A lone phenylalanine sits on a beta strand of bacterial ribosomal protein uL18, flanked by small polar side chains and nearby charged loops. This is the surface a 124-residue nanobody is designed against. Every structure and binding verdict here comes from computation rather than experiment.

The target: MKRLIAQAKRRQKRKLRIRSVVKGTAEQPRLSVFKSNKHFSAQAIDDLKGVTLASISDLEKELKITSTNVEGVKALGKELGKRLKEKNIMNVVFDRNGFVYHGVIKSFADAVREAGIKF

The starting nanobody: QVQLVESGGGLVQPGGSLRLSCAASGFTLDDYDVAWFRQAPGKEREGVSWLWGINGGTTYVDSVKDRFTISRHNANNTVYLQMNMLKPEDTAIYYCAARRIYPGPGQNGGYQYWGQGTQVTVSS

Predicted structure:
Amino acid sequence: MKRLIAQAKRRQKRKLRIRSVVKGTAEQPRLSVFKSNKHFSAQAIDDLKGVTLASISDLEKELKITSTNVEGVKALGKELGKRLKEKNIMNVVFDRNGFVYHGVIKSFADAVREAGIKF
Amino acid sequence: QVQLVESGGGLVQPGGSLRLSCAASGFTLDDYDVAWFRQAPGKEREGVSWLWGINGGTTYVDSVKDRFTISRHNANNTVYLQMNMLKPEDTAIYYCAARRIYPGPGQNGGYQYWGQGTQVTVSS
């Protein structure tokens, strides 16, 4: 039990390391996603200055997201794309944060692209 | 708790060298980016060098490239900034700072932890 838990923790740390050297700038921020069982959020980050340029979360009440399924994250992606464009950000580097690129992650990314953001 | 403590500042002549240390406690370097910032009198704080998480990639602003080297020593959980060929314009308070690579909900992507700073003065 302890060995398996430690092994899983080491795999998670290696997964984060393998994410590699993608760095965000003000002109091409890093779009980092977070997903849990109930919640989805994303941030566009200027890594050099250490600032979040735009963000989105299902916890924002005005968005009226009731579930973080495919439809819910599409709405989040559309709104984030709008927020990025309002700040004249047309390009990002997508950072899937070790999540597999399918399902809700892919649906979110597709919605951001459909809003006109390149990555 | 995460703490960052800088040391190694001082007075040095132009052309000289200093090595700054940033001792970290309460976290491993694996989970954080670490950077050195500086603030000269009357100027805004500016980043000068970055160590990108465990992969060890480094970035430097042009004004310090080839003169400054950021590195880490995992055994003592310390990040270093070796500063060579120092110029009067390098005079500043130097800060180390750390941020989570992957912020979660409600967490800002900015630098959450800062040291108190160490003064570097380059003067004849």
């Amino acid at each position: 039990m302890k060995r398996l838990i430690a092994q899983a923790k080491r795999r998670q740390k290696r997964k984060l390391r393998i994410r590699s050297v993608v760095k965000g700038t003000a002109e091409q921020p890093r779009l980092s996603v977070f997903k849990s069982n109930k919640h989805f959020s994303a941030q566009a980050i200027d890594d050099l200055k250490g600032v979040t340029l735009a963000s989105i979360s299902d916890l924002e009440k005005e968005l009226k997201i009731t579930s973080t399924n495919v439809e819910g994250v599409k709405a989040l992606g559309k709104e984030l794309g709008k927020r990025l464009k309002e700040k004249n950000i047309m390009n990002v580097v997508f950072d899937r944060n070790g999540f597999v690129y399918h399902g809700v992650i892919k649906s979110f990314a597709d919605a951001v692209r459909e809003a006109g953001i390149k990555f | 708790q995460v703490q960052l403590v800088e040391s190694g500042g001082g007075l040095v002549q132009p052309g000289g060298s200093l090595r700054l240390s940033c001792a970290a406690s309460g976290f491993t370097l694996d989970d954080y980016d670490v950077a050195w910032f500086r603030q000269a009198p009357g100027k805004e704080r500016e980043g000068v060098s970055w160590l990108w998480g465990i992969n060890g990639g480094t970035t430097y602003v042009d004004s310090v490239k080839d003169r400054f080297t950021i590195s880490r020593h995992n055994a003592n959980n310390t990040v270093y900034l070796q500063m060579n060929m120092l110029k009067p314009e390098d005079t500043a308070i130097y800060y180390c700072a750390a941020r989570r690579i992957y912020p979660g909900p409600g967490q800002n992507g900015g630098y959450q932890y800062w040291g108190q700073g160490t003064q570097v003065t380059v003067s004849s």

Numbering runs sequentially along each chain, not by an antibody scheme. Swaps are always in the nanobody, and each variant is built on, and compared with, the current lead.

## Gly57Ser, Arg99Gln and Tyr102Arg

Gly57 in CDR2 has no steady partner. In CDR3, Arg99 forms a salt bridge with target Asp47 but lies near the like-charged Arg30, while Tyr102 touches target Arg19, Asp95 and Asn97.

This variant is a far better predicted binder and becomes the lead. The pose shifts: Ser57 hydrogen-bonds to the target's Arg19 backbone, Gln99 to Asp47, and Arg102 to the Asn97 backbone while packing against Phe34 and Phe99. Relieving charge repulsion may help, though no swap can be credited alone.

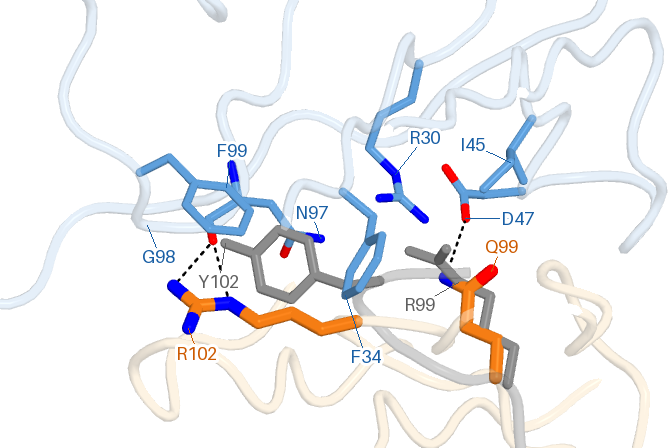
Tyr102Arg and Arg99Gln near target Arg30, Phe34, Asp47 and Asn97, with the old binder overlaid on the new pose, old side chains gray, new ones orange and target residues blue. Here and below, any dashes link polar atoms that lie close in one sampled model; a bond that most other predictions lack is treated as absent in the text.

## Thr59Trp and Tyr111Asn

Thr59 in CDR2 hydrogen-bonds to the target's Val21 backbone and touches Lys23. Tyr111 in CDR3 hydrogen-bonds to target Asp47 and rests against it and Gly50.

The pair is predicted to impair binding greatly. In a shifted pose, Trp59 keeps only the Lys23 contact, and Asn111 merely grazes the target. Two hydrogen bonds are gone, and either could matter.

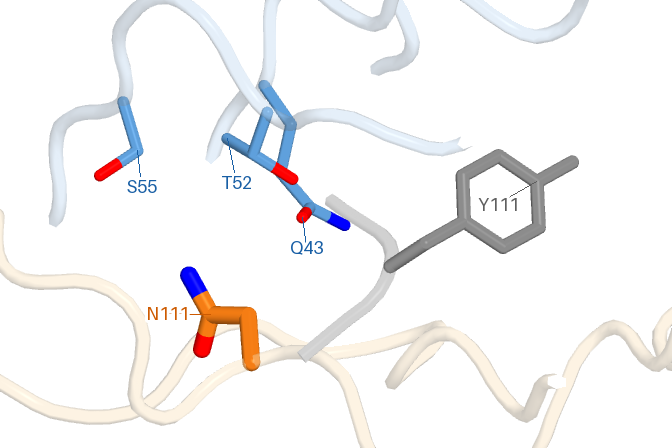
Tyr111Asn near target Gln43, Thr52 and Ser55, with the old binder overlaid on the new pose.

## Trp50Tyr and Tyr111Ser

Trp50 in CDR2 lies against target Lys23, Asp47 and Leu48, and hydrogen-bonds to the Asp47 backbone. Tyr111 holds that same aspartate.

The result is a much poorer predicted binder, with no reliable pose. Shrinking both aromatics plausibly loosens the grip on this target loop.

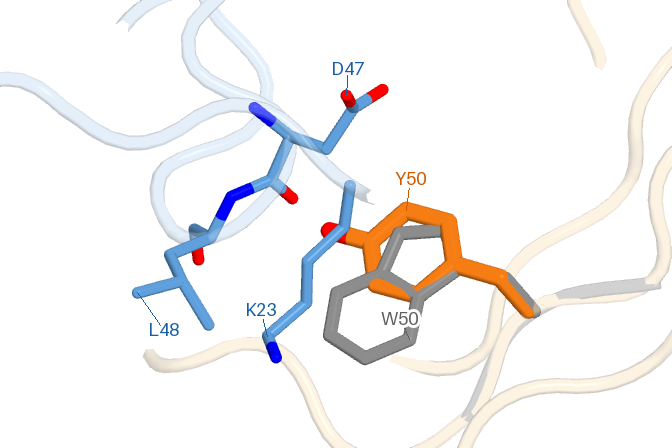
Trp50Tyr near target Lys23, Asp47 and Leu48, with the variant overlaid on the earlier pose.

## Thr59Trp and Gly104Lys

Thr59 bonds to the target's Val21 backbone, while Gly104 in CDR3 just brushes target Phe34.

Together the swaps are predicted to impair binding severely. Trp59 touches target Lys23 and Leu48 but drops the hydrogen bond, and Lys104 adds little. Nanobody Gly109 and Gly110 lose their backbone bonds to target Gln43, suggesting a disturbed CDR3.

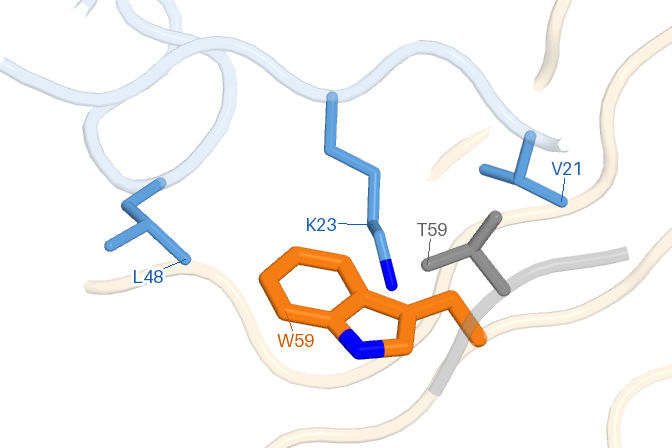
Thr59Trp with target Val21, Lys23 and Leu48.

## Pro103His and Tyr111Thr

Pro103 in CDR3 skims target Phe34 and Gln43, while Tyr111 engages Asp47 and Gly50.

Here the nanobody becomes a far poorer predicted binder. The pose moves, His103 barely reaches target Ser41 and Gln43, and Thr111 finds no steady partner. Threonine is probably too short to replace the tyrosine.

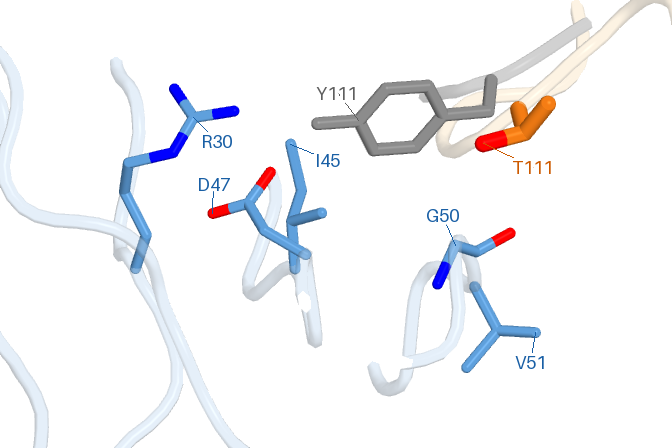
Pro103His's companion swap, Tyr111Thr, near target Ile45, Asp47 and Gly50.

## Pro103Trp and Gly106Pro

Both CDR3 residues make only glancing contact, Pro103 with target Phe34 and Gln43, and Gly106 with Leu59.

These swaps are predicted to improve binding greatly, and the variant takes the lead. Trp103 spreads over target Ser32, Val33, Phe34, Ala42 and Gln43 and hydrogen-bonds to Ser41, as does the nanobody's Gly104 backbone. Pro106 settles against target Ser41, Ser55 and Ser57. A broad indole suits a sheet face with small side chains, and proline may stiffen the loop. That apparently outweighs lost hydrogen bonds from nanobody Gln99 and Arg102.

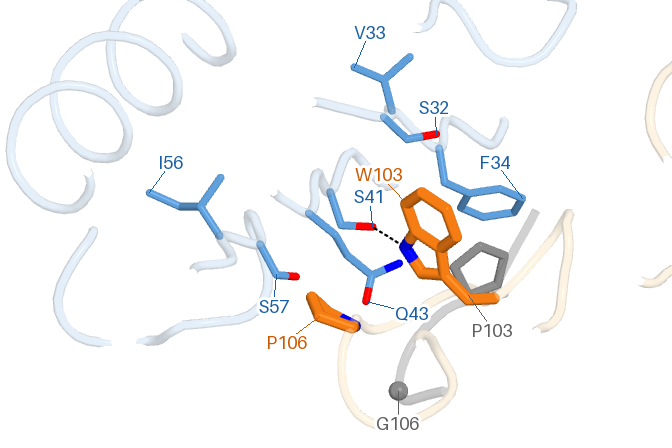
Pro103Trp and Gly106Pro with target Ser32, Phe34, Ser41, Gln43 and Ser57.

## Trp52Leu and Trp103Pro

Trp52 in CDR2 contacts target Val21, Lys23, Arg30 and Asp47, and Trp103 covers the strands around Phe34.

This one is a much poorer predicted binder. The pose shifts, Leu52 misses Asp47, and Pro103 retains only Phe34. The smaller side chains likely leave both patches underfilled.

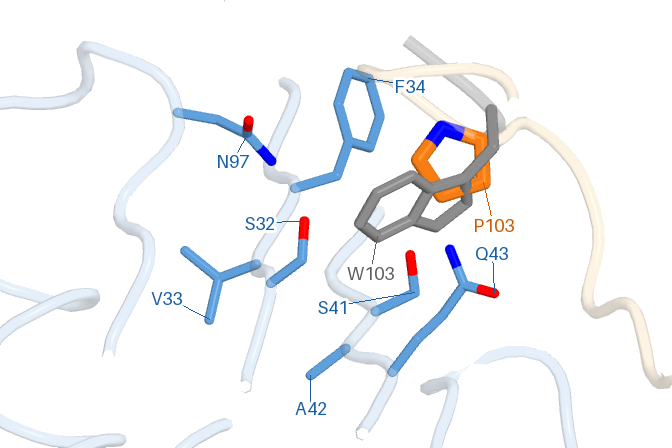
Trp103Pro with target Ser32, Val33, Phe34, Ser41 and Gln43.

## Gly56Arg, Gly109Phe and Gly110Asp

Gly56 in CDR2 has no steady contact. In CDR3, Gly109 grazes target Gln43 and the Gly110 backbone hydrogen-bonds to it.

Replacing all three is predicted to impair binding heavily. Arg56 stays unengaged, while Phe109 and Asp110 both add packing and hydrogen-bond to target Thr52. However, nanobody Trp103 loses target Ser32 and Val33, and Arg102 loses Phe34. The new contacts may come at the expense of more valuable ones.

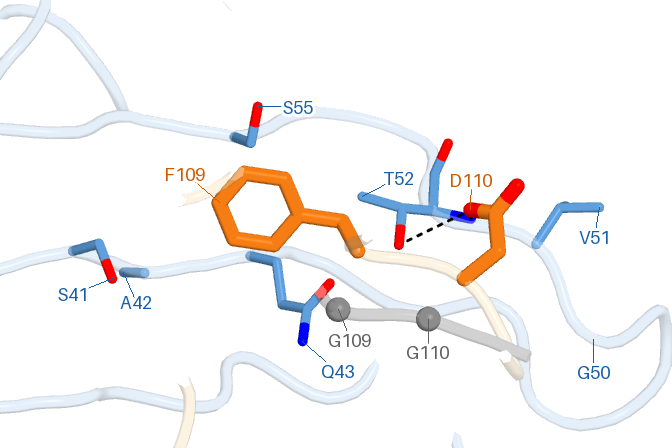
Gly109Phe and Gly110Asp with target Gln43, Val51, Thr52 and Ser55.

## Gly56Phe and Ile101Val

Gly56 lacks a steady partner, and Ile101 in CDR3 hydrogen-bonds to target Asn97 through its backbone.

Predicted binding is essentially unchanged, so the lead stays. Phe56 finds no lasting contact and Val101 keeps the bond, as expected of an interaction that needs no side chain.

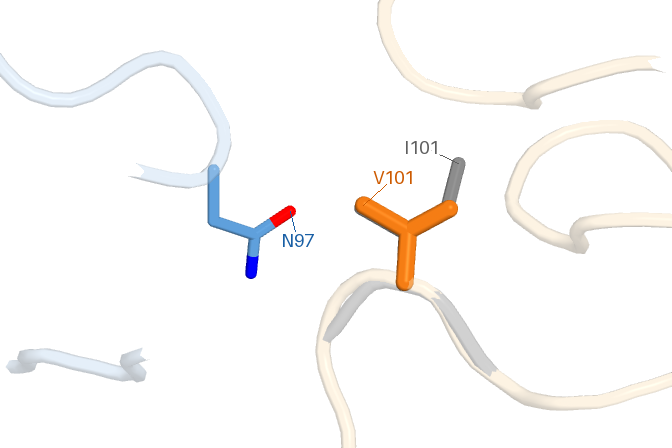
Ile101Val beside target Asn97.

## Arg102Asn and Tyr111Asp

Arg102 leans on target Phe34, and Tyr111 bonds to Asp47.

A far poorer predicted binder results. Asn102 still touches Phe34, but Asp111 has no steady contact. A short acid is presumably a poor substitute for a ring that faced another acid.

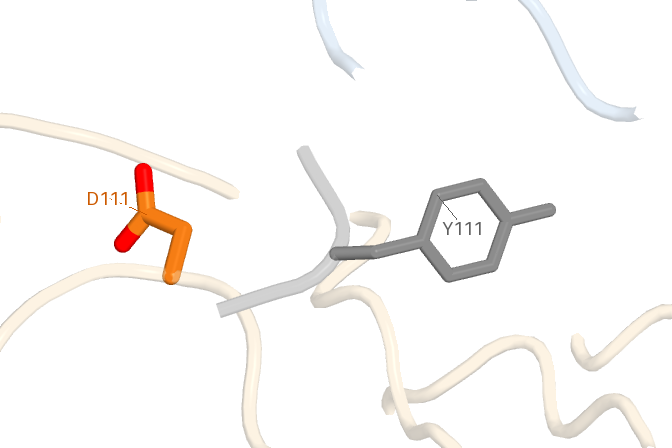
Tyr111Asp with the old binder overlaid on the new pose and no target residue close enough to draw.

## Gln99Met and Trp103Pro

Gln99 now only skims target Arg30, Ile45 and Asp47, whereas Trp103 packs broadly around Phe34.

The combination is predicted to impair binding. Met99 gains packing on target Ile45, but Pro103 touches only Phe34, and nanobody Pro106 loses target Ser55. One hydrophobic contact seems not to repay the missing indole.

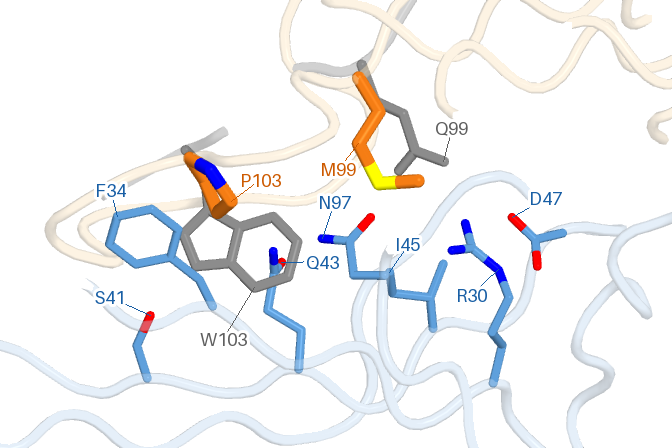
Trp103Pro and Gln99Met with target Arg30, Phe34, Ser41, Gln43 and Ile45.

## Ser57Asn, Arg102Phe and Gly104Ala

Ser57 lightly touches the target from Ile18 to Val21. Arg102 contacts target Phe34, and the Gly104 backbone bonds to Ser41.

The trio makes a much poorer predicted binder. Asn57 disengages, Phe102 packs on target Asn97 instead, and Ala104 touches Phe34 without the Ser41 bond. Nanobody Ile54 also loses target Asn97 and Gly98. The loop may need glycine's freedom at 104, though that swap is not isolated.

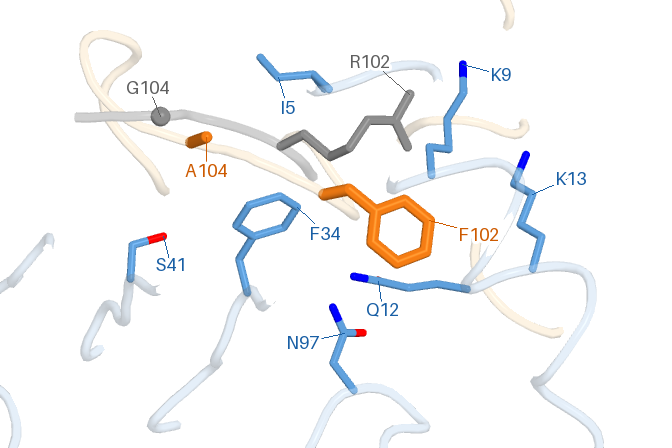
Arg102Phe and Gly104Ala with target Phe34, Ser41 and Asn97.

## Pro106Lys and Tyr111Asn

Pro106 rests on target Ser41, Ser55 and Ser57, and Tyr111 on Asp47 and Gly50.

This variant is a poorer predicted binder. The pose shifts and neither replacement holds a steady contact, suggesting that both rings help seat CDR3.

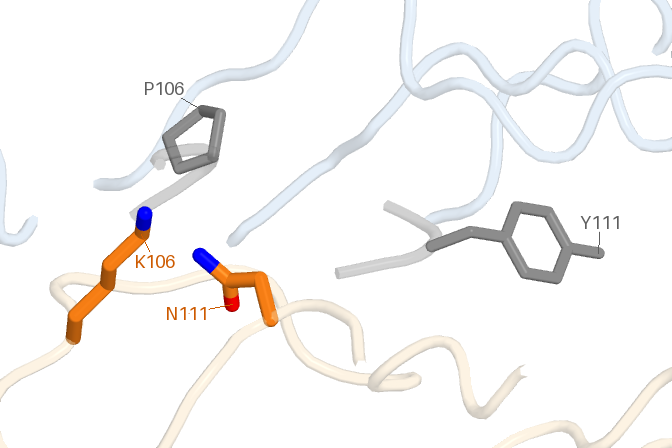
Pro106Lys and Tyr111Asn with the old binder overlaid on the new pose and no target residue close enough to draw.

## Asp33Trp, Asn55Glu and Gly56Asn

Asp33 in CDR1 grazes target Arg30. In CDR2, Asn55 hydrogen-bonds to the target's Arg19 backbone, and Gly56 is unengaged.

These changes are predicted to impair binding sharply. Trp33 packs widely, from target Val21 to Asp47, Glu55 touches Arg19 without the hydrogen bond, and Asn56 finds no steady partner. The pose shifts, breaking framework links to target Leu48 and Lys49. The added bulk may push the nanobody off its seat.

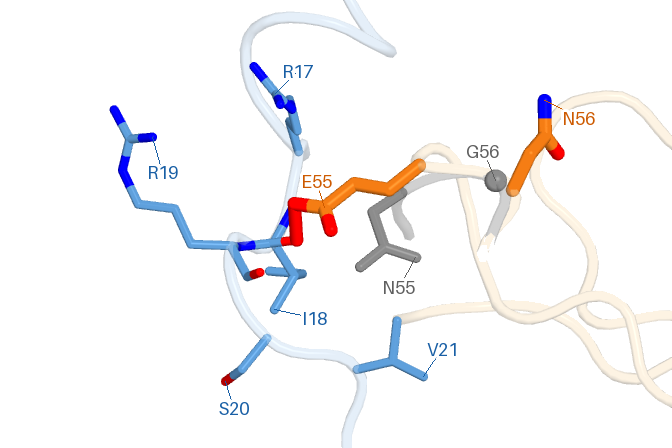
Asn55Glu and Gly56Asn near target Ile18, Arg19 and Ser20, with the old binder overlaid on the new pose.

## Trp52Phe, Arg102Lys and Gly109Asn

Trp52 spans target Val21, Lys23, Arg30 and Asp47. Arg102 touches target Phe34, and Gly109 brushes Gln43.

Although the first two swaps look conservative, the variant is a far poorer predicted binder. No dependable pose emerges, so contacts cannot say which swap is responsible.

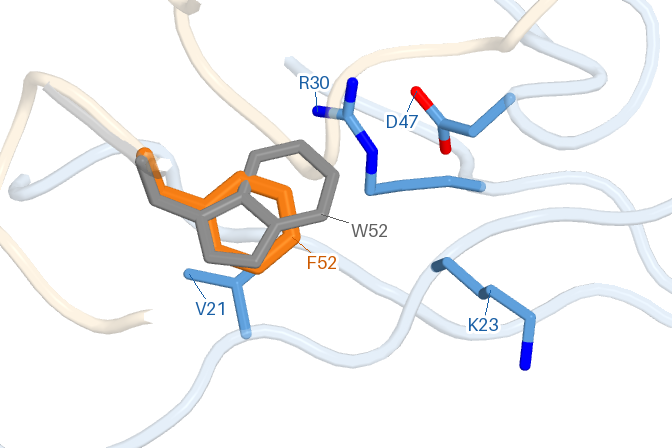
Trp52Phe near target Val21, Lys23, Arg30 and Asp47, with the variant overlaid on the earlier pose.

## Thr59Arg and Gly109Asn

Thr59 bonds to the target's Val21 backbone beside Lys23, and Gly109 barely meets Gln43.

The two are predicted to impair binding greatly, leaving no trustworthy pose. Arginine, like tryptophan, may be too large for position 59, but the glycine swap could also be responsible.

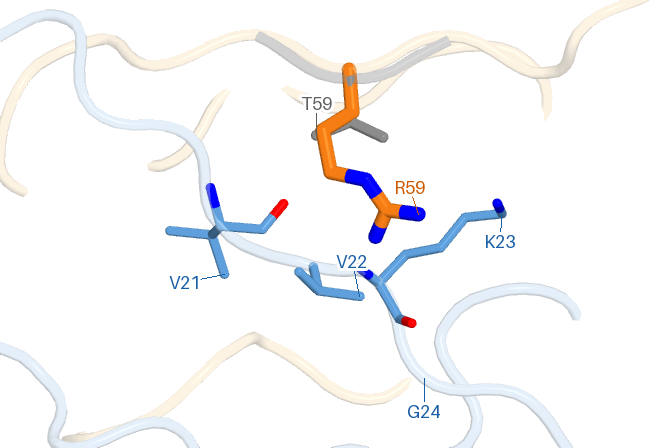
Thr59Arg near target Val21, Val22 and Lys23, with the variant overlaid on the earlier pose.

## What this target wants

The best design carries Gly57Ser, Arg99Gln, Tyr102Arg, Pro103Trp and Gly106Pro. It is a far better predicted binder than the start, with a confidently modelled interface.

Its sequence: QVQLVESGGGLVQPGGSLRLSCAASGFTLDDYDVAWFRQAPGKEREGVSWLWGINGSTTYVDSVKDRFTISRHNANNTVYLQMNMLKPEDTAIYYCAAQRIRWGPPQNGGYQYWGQGTQVTVSS

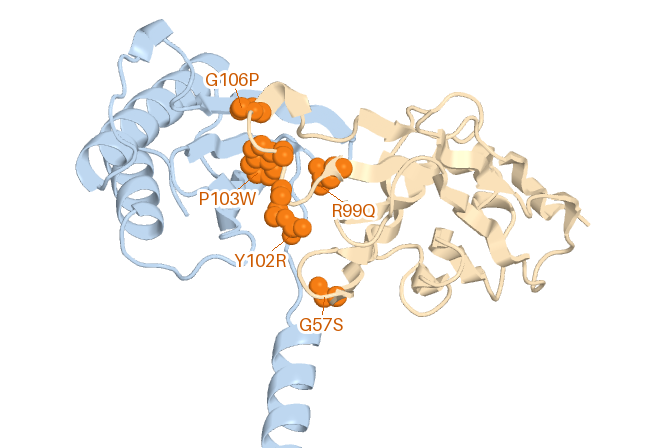
The final complex, with the target pale blue, the nanobody pale orange and side chains that differ from the start as orange spheres.

The predictions favor a broad aromatic at nanobody position 103, covering the strands around target Phe34 and bonding to Ser41, with Arg102 alongside and a compact proline at 106 against the serines. Around the target's Asp47 loop they favor three more aromatics, Trp50, Trp52 and Tyr111. Framework Glu44 and Glu46 add salt bridges to target Lys49.

Modest polar side chains, nanobody Asn55 and Thr59, suit the target backbone at Arg19 and Val21, and neutral Gln99 avoids placing a positive charge beside target Arg30. Positions 56 and 101 appear more tolerant.

The predictions disfavor shrinking the aromatics, enlarging Thr59, or replacing the CDR3 glycines at 104, 109 and 110. Since swaps always came in groups, these preferences are inferences. New contacts alone are a poor guide: extra bulk is predicted to pay when it fills an underused patch and leaves the main anchors seated.